The target is a tetratricopeptide repeat protein from a Gammaproteobacteria bacterium.

Target sequence: MDMLQSLLKLYDEGQDNVLLRFSLGNEYFKRERYDEAEHHLRAALAHDPEYSAAWKILGRTLADAGRPLEAVAVFERGIEVAEGRGDIQAAKEMRVFLKRARKAVEGGGAG

Starting nanobody, numbered sequentially along the chain: EVQLVESGGGVVQPGGSLRLSCVASRIDYILDLVAWYRQTPGNQRDWLATIILDDLTAYADSVKGRFTVSRDNAKNTVYLQMNSLRPEDTALYYCRDVDGDYWGQGTLVTVSS

Here is the predicted structure of the unmutated complex.
């Protein structure tokens, strides 16, 4: 049983919190399963809207899924959250991803 | 920047036990989502176990029943208790902070007769 399957078992058994939902979303993102990733990452943010890592991975999920306009909105909100919490590293990383997502919106996906 | 530090590796006989520890380089960085991995030369890192806070745990089939992950909240330290060790458990063991994606340099475990 791999990590994703083991975490899903915890979720199926009734566990539901920001860290578990983020872990699931992150594992789905790494496997390029973007719809499942988005679902769990949004649930993580419903548990804790100040969880900077979830904003970051959600934005990356949307960008990699070919939804750069939505990714821009998520990164802008995530940067605001990260800065408000003093999470300098997360804010810096999201600014890099935001710049890439904005270029993708402007070029219609042309890089 | 956060780095993780693993410790507790060493040489043991088959059937033996070791307890590995994982701490963050910054005292104010909370380790609440940690995974353990191991790696043999020439191979990818293999996931072993994850702990969420101090009580939600998940294990790879290869180590379930033999390895236990735990967290000491007061010390902000994550442990991997390894029992019934086998020669195939010989590897470099890493802890990972999953949400920040921080890794340590690893601690070597050698199981040999």
């Amino acid at each position: 049983m791999d990590m994703l399957q083991s975490l899903l078992k915890l979720y199926d058994e009734g566990q539901d919190n920001v860290l578990l939902r983020f872990s699931l979303g992150n594992e789905y993102f790494k496997r390029e399963r973007y719809d499942e990733a988005e679902h769990h990452l949004r649930a993580a943010l419903a548990h804790d809207p100040e969880y900077s890592a979830a904003w970051k991975i959600l934005g990356r999920t949307l960008a990699d899924a070919g939804r750069p306009l939505e990714a821009v909105a998520v990164f802008e909100r995530g940067i605001e959250v990260a800065e408000g919490r003093g999470d300098i590293q997360a804010a810096k990383e999201m600014r890099v991803f935001l710049k890439r997502a904005r270029k993708a919106v402007e070029g219609g996906g042309a890089g | 920047e956060v780095q993780l530090v693993e410790s507790g590796g060493g040489v043991v006989q088959p059937g033996g036990s070791l307890r590995l520890s994982c701490v963050a380089s910054r005292i104010d960085y909370i380790l609440d989502l940690v995974a353990w991995y191991r790696q043999t030369p020439g191979n990818q890192r293999d996931w072993l176990a994850t702990i969420i806070l101090d009580d939600l745990t998940a294990y790879a089939d290869s180590v379930k029943g033999r390895f236990t992950v735990s967290r000491d909240n007061a010390k902000n330290t994550v442990y991997l208790q390894m029992n019934s060790l086998r020669p195939e458990d010989t590897a470099l063991y890493y802890c990972r902070d999953v949400d920040g994606d921080y890794w340590g340099q690893g601690t070597l475990v050698t199981v040999s007769s």

All structures and binding effects here come from computation, not from experiment.

D99L, in the nanobody's CDR3, is predicted to be deleterious. Asp99 lies against the target's Phe22 and Tyr51 and hydrogen-bonds to the tyrosine. Leucine cannot make that bond, and the mutant has no reliably modelled binding mode.

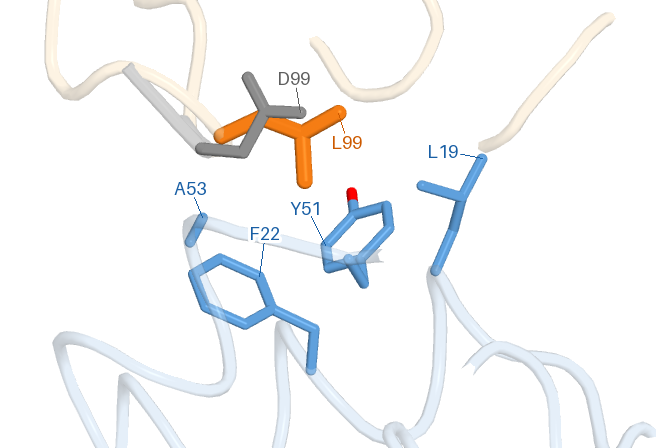
D99L beside target Leu19, Phe22, Tyr51 and Ala53, with the old side chain gray, the new one orange and target residues blue. Here and below, any dashes link polar atoms that lie close in one sampled model; some don't hold up in repeat predictions, and the text doesn't count them.

D99S is predicted to be strongly beneficial. Serine gives up the contact with target Phe22 but keeps the hydrogen bond to Tyr51. A small, uncharged hydroxyl probably supplies that bond without the cost of partly burying a carboxylate beside aromatic rings. This mutant becomes the working design.

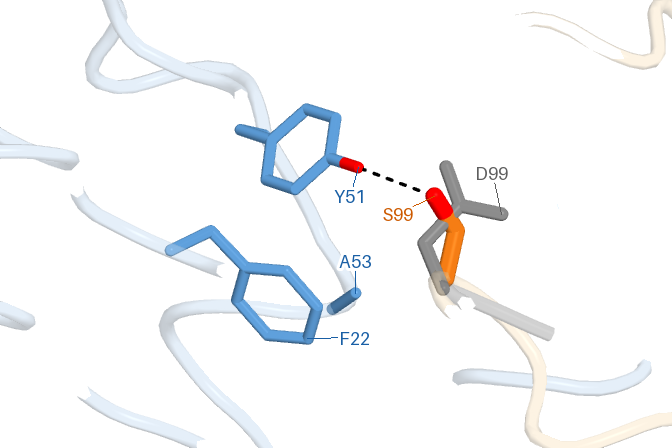
D99S with target Phe22, Tyr51 and Ala53.

Also in CDR3, D101E has a beneficial predicted effect. Asp101 has no consistent partner, whereas glutamate, one methylene longer, forms a salt bridge with target Lys30. The binder's Arg96 also gains a salt bridge with target Glu27, so better charge pairing may explain the gain. The working design now carries D99S+D101E.

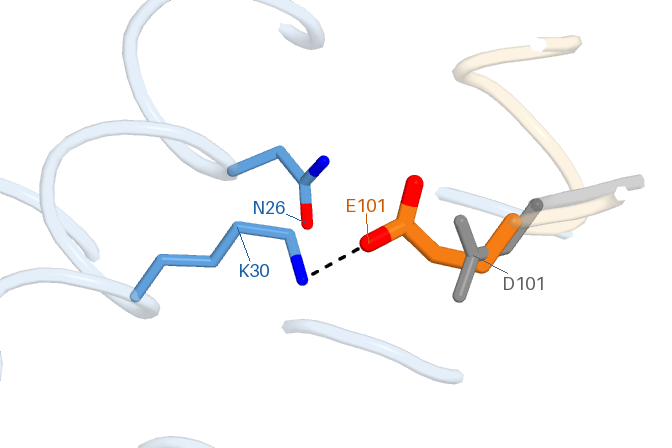
D101E with target Asn26 and Lys30.

The CDR1 substitution D32I is predicted to be strongly deleterious. Asp32 rests against target Leu19, a seemingly suitable neighbour for isoleucine, yet the mutant cannot be placed on the target with certainty. The loop may need a polar or less bulky residue here.

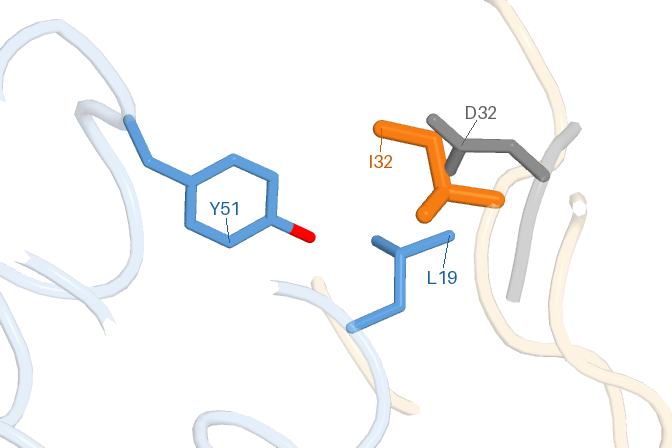
D32I with target Leu19 and Tyr51.

A large deleterious effect is predicted for A35N, at the end of CDR1. Ala35 has no stable contact, and asparagine only grazes target Met3. The binder's Val98 settles against target Phe22 and Asn26, but both salt bridges and the hydrogen bond from Ser99 disappear. The larger, polar side chain may push CDR3 out of position.

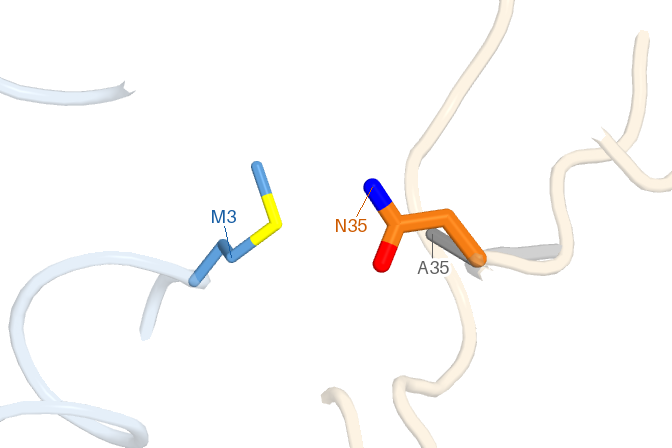
A35N with target Met3.

L33K, in CDR1, is likewise expected to be strongly deleterious. Leu33 sits against Phe22 and Ser23 on a target helix, and with lysine the modelled complex becomes unreliable. A likely cause is the placement of a charge on a largely nonpolar surface.

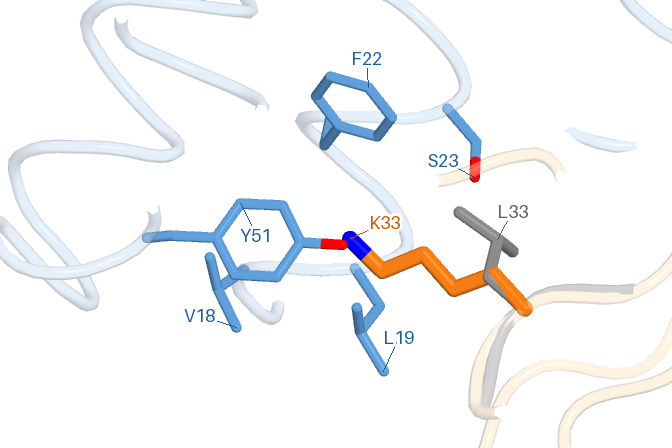
L33K, laid onto the earlier design's pose, with target Val18, Leu19, Phe22, Ser23 and Tyr51.

In CDR2, L53I is predicted to be highly deleterious. Leucine and isoleucine both lie against target Leu19, so the contacts do not explain the loss. Isoleucine branches closer to the backbone, which might disturb the loop's shape.

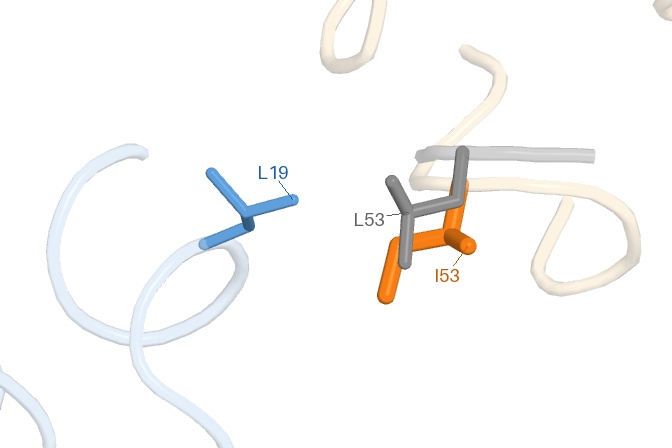
L53I with target Leu19.

For L56K, also in CDR2, the prediction is strongly deleterious. Leu56 leans on Gln15 in a target loop, while the lysine mutant finds no dependable placement. Leucine may cover the glutamine's nonpolar stem in a way that a flexible, charged chain does not.

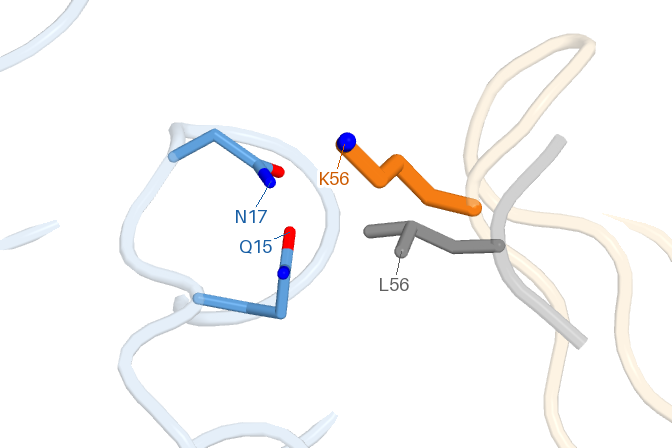
L56K with target Gln15 and Asn17.

The CDR2 substitution T50I is predicted to be beneficial. Thr50 contacts target Met3, and isoleucine instead meets Leu7, a turn further along the same helix. Exchanging a hydroxyl for a longer hydrocarbon branch plausibly suits this hydrophobic face. The working design becomes T50I+D99S+D101E.

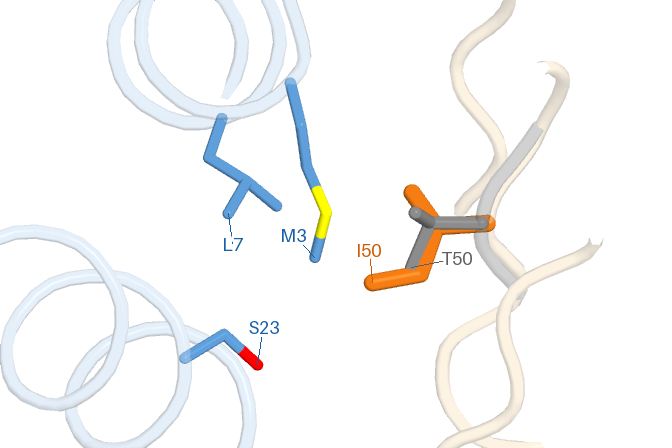
T50I with target Met3, Leu7 and Ser23.

At the end of CDR3, Y102I is predicted to be neutral. Tyr102 only brushes target Gln89, and isoleucine has no lasting contact, so that touch appears dispensable. The working design keeps tyrosine.

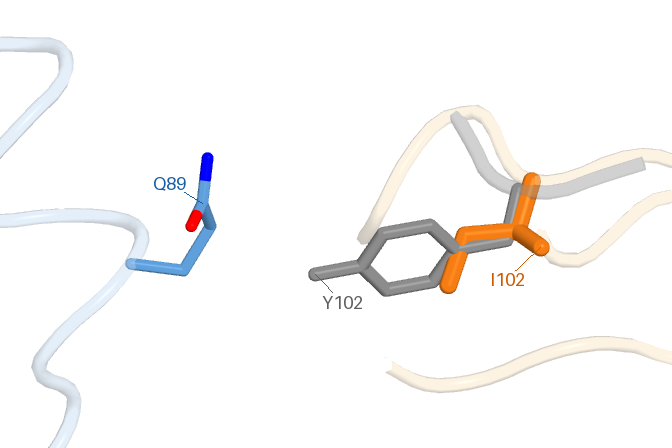
Y102I with target Gln89.

S99F comes out as strongly deleterious in the prediction. Phenylalanine cannot replace the serine's hydrogen bond to target Tyr51, and no trustworthy binding mode emerges. Its ring is probably too bulky for the site, despite the aromatic neighbours.

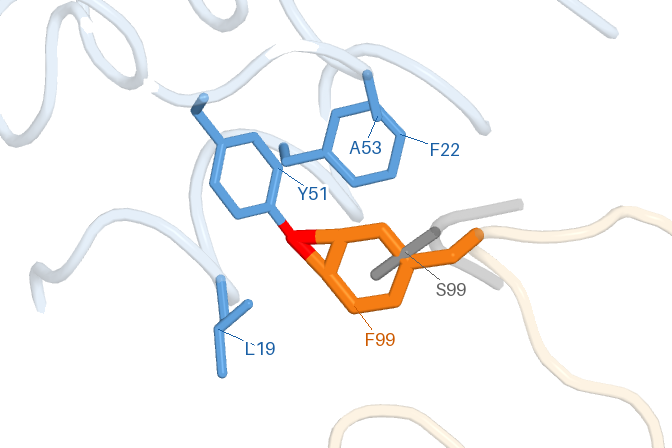
S99F with target Leu19, Phe22, Tyr51 and Ala53.

The predicted effect of V98L, in CDR3, is neutral. Val98 lightly touches target Met3, Phe22 and Asn26, and leucine retains only the light contact with Phe22. The salt bridges to target Glu27 and Lys30 are lost, while the binder's Glu101 pairs with target Lys56 and Arg60 and comes near the like-charged Glu93. These changes may roughly cancel, and valine stays.

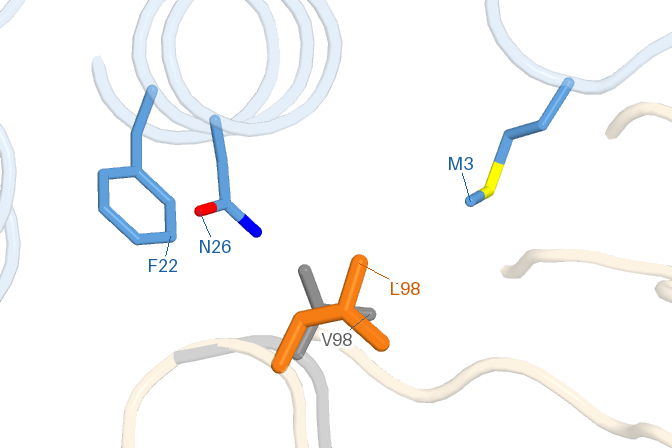
V98L with target Met3, Phe22 and Asn26.

L53K is predicted to be neutral and is not carried forward. Lysine lies against target Leu19 as leucine does, presumably through its methylene chain. Since isoleucine does much worse here, avoiding a branch next to the backbone may matter more than hydrophobicity.

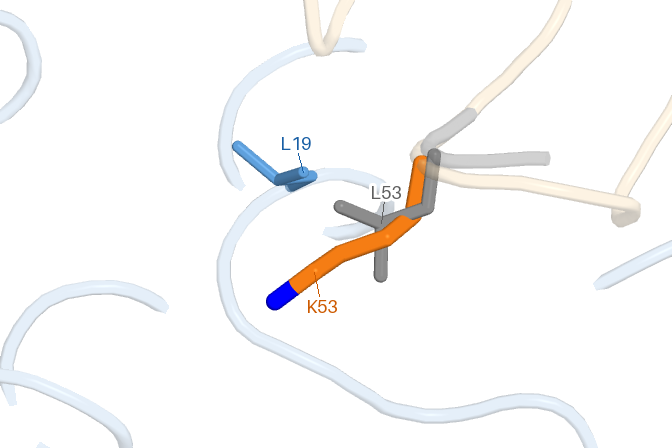
L53K with target Leu19.

The reversion E101D is expected to be neutral. Aspartate now makes the same salt bridge with target Lys30 as glutamate, which it did not do before T50I was introduced. The earlier advantage of glutamate therefore seems to depend on context rather than on reach alone. The working design retains Glu101.

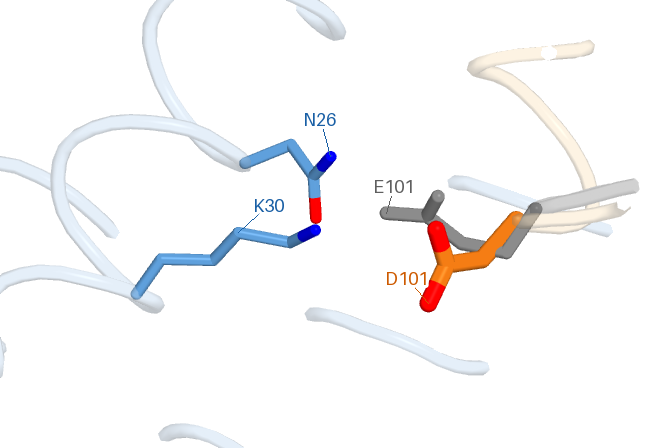
E101D with target Asn26 and Lys30.

With S99I, the predicted effect is strongly deleterious. The hydrogen bond to target Tyr51 gives way to glancing contacts with target Leu19, Phe22, Tyr51, Ala53 and Lys56, and the binder's Asp32 loses its contact with Leu19. As with leucine and phenylalanine, nonpolar bulk seems a poor exchange for the polar bond.

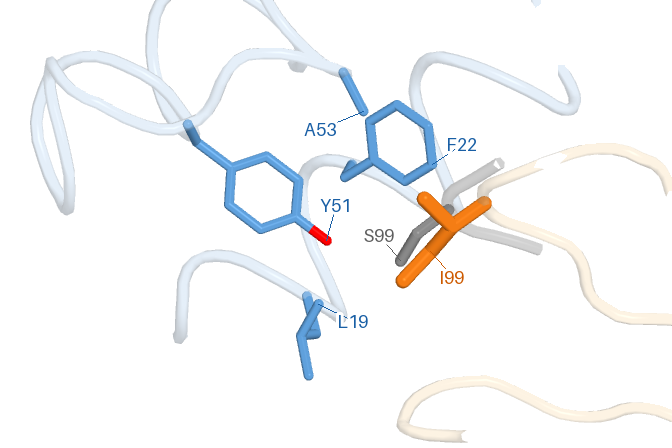
S99I with target Leu19, Phe22, Tyr51 and Ala53.

Y102S is predicted to be deleterious. Serine drops the faint contact with target Gln89, but so does the tolerated isoleucine. Elsewhere, the binder's Glu101 switches from target Lys30 to Lys56 and Arg60, and the bonds from Arg96 to target Glu27 and from Ser99 to target Tyr51 are lost. A larger hydrophobic residue at position 102 may help hold CDR3 in place.

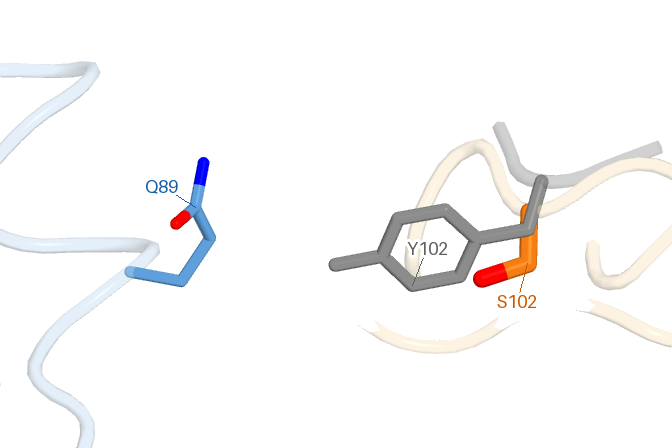
Y102S with target Gln89.

A deleterious effect is predicted for S99H. Histidine keeps the hydrogen bond to target Tyr51 and also rests against that residue, yet falls short of serine. The bond alone is apparently not enough, and small size probably matters too.

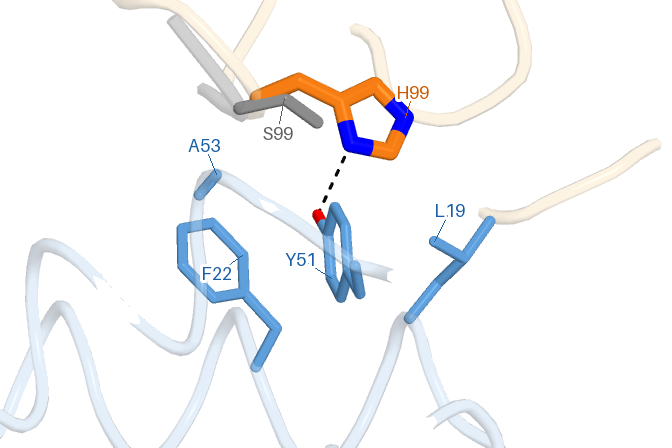
S99H with target Leu19, Phe22, Tyr51 and Ala53.

In CDR2, I52F is predicted to be neutral. Ile52 contacts target Leu19 and Leu20, and phenylalanine extends this to Leu7, while the binder's Asp32 gains a hydrogen bond to target Tyr51. In exchange, Ile50 loses target Leu7, Leu53 loses target Leu19, and Ser99 loses its hydrogen bond. The ring seems to redistribute contacts without a net gain, so isoleucine stays.

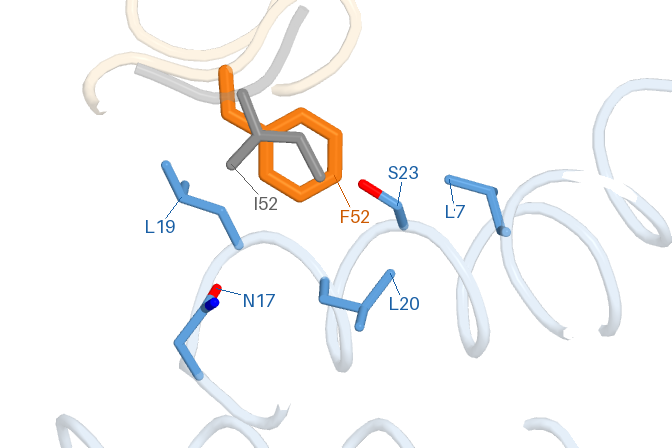
I52F with target Leu7, Asn17, Leu19, Leu20 and Ser23.

The best design overall is T50I+D99S+D101E, which has a confidently modelled interface and is predicted to bind far better than the starting nanobody.

Final sequence: EVQLVESGGGVVQPGGSLRLSCVASRIDYILDLVAWYRQTPGNQRDWLAIIILDDLTAYADSVKGRFTVSRDNAKNTVYLQMNSLRPEDTALYYCRDVSGEYWGQGTLVTVSS

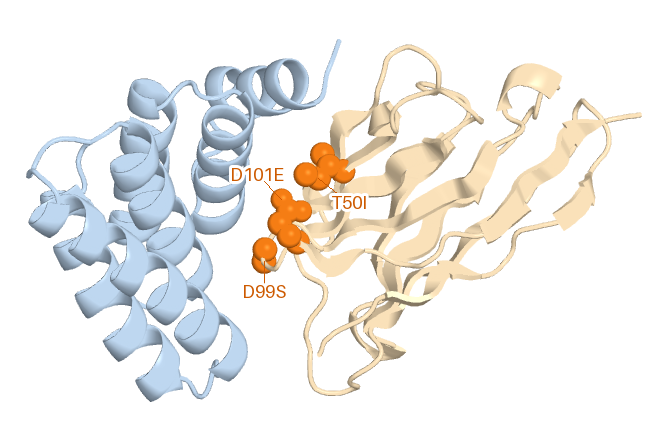
The whole final complex, with the target pale blue, the binder pale orange and the side chains that differ from the start as orange spheres.

On this target, the predictions favor a binder that covers the hydrophobic helical surface at Leu7, Leu19, Leu20 and Phe22 with nonpolar side chains. Binder Leu33, Ile50 and Ile52 do this, with phenylalanine tolerated at 52 and leucine or lysine at 53. Around them, binder Asp32 meets target Leu19 and binder Leu56 meets target Gln15. The framework's Trp47 lies against target Asp2, Met3 and Ser6, and its Asp61 hydrogen-bonds to the backbone of target Met1, although neither position is varied here.

In CDR3, the predictions favor a small, uncharged hydrogen-bonding residue at 99, with serine the best of those tried opposite target Tyr51. They also favor an acidic residue at 101 facing target Lys30, alongside the pairing of binder Arg96 with target Glu27, and a sizeable residue such as tyrosine or isoleucine at 102. The substitutions to avoid, as modelled, are bulky or nonpolar residues at 99, lysine at 33 or 56, isoleucine at 32 or 53, asparagine at 35 and serine at 102.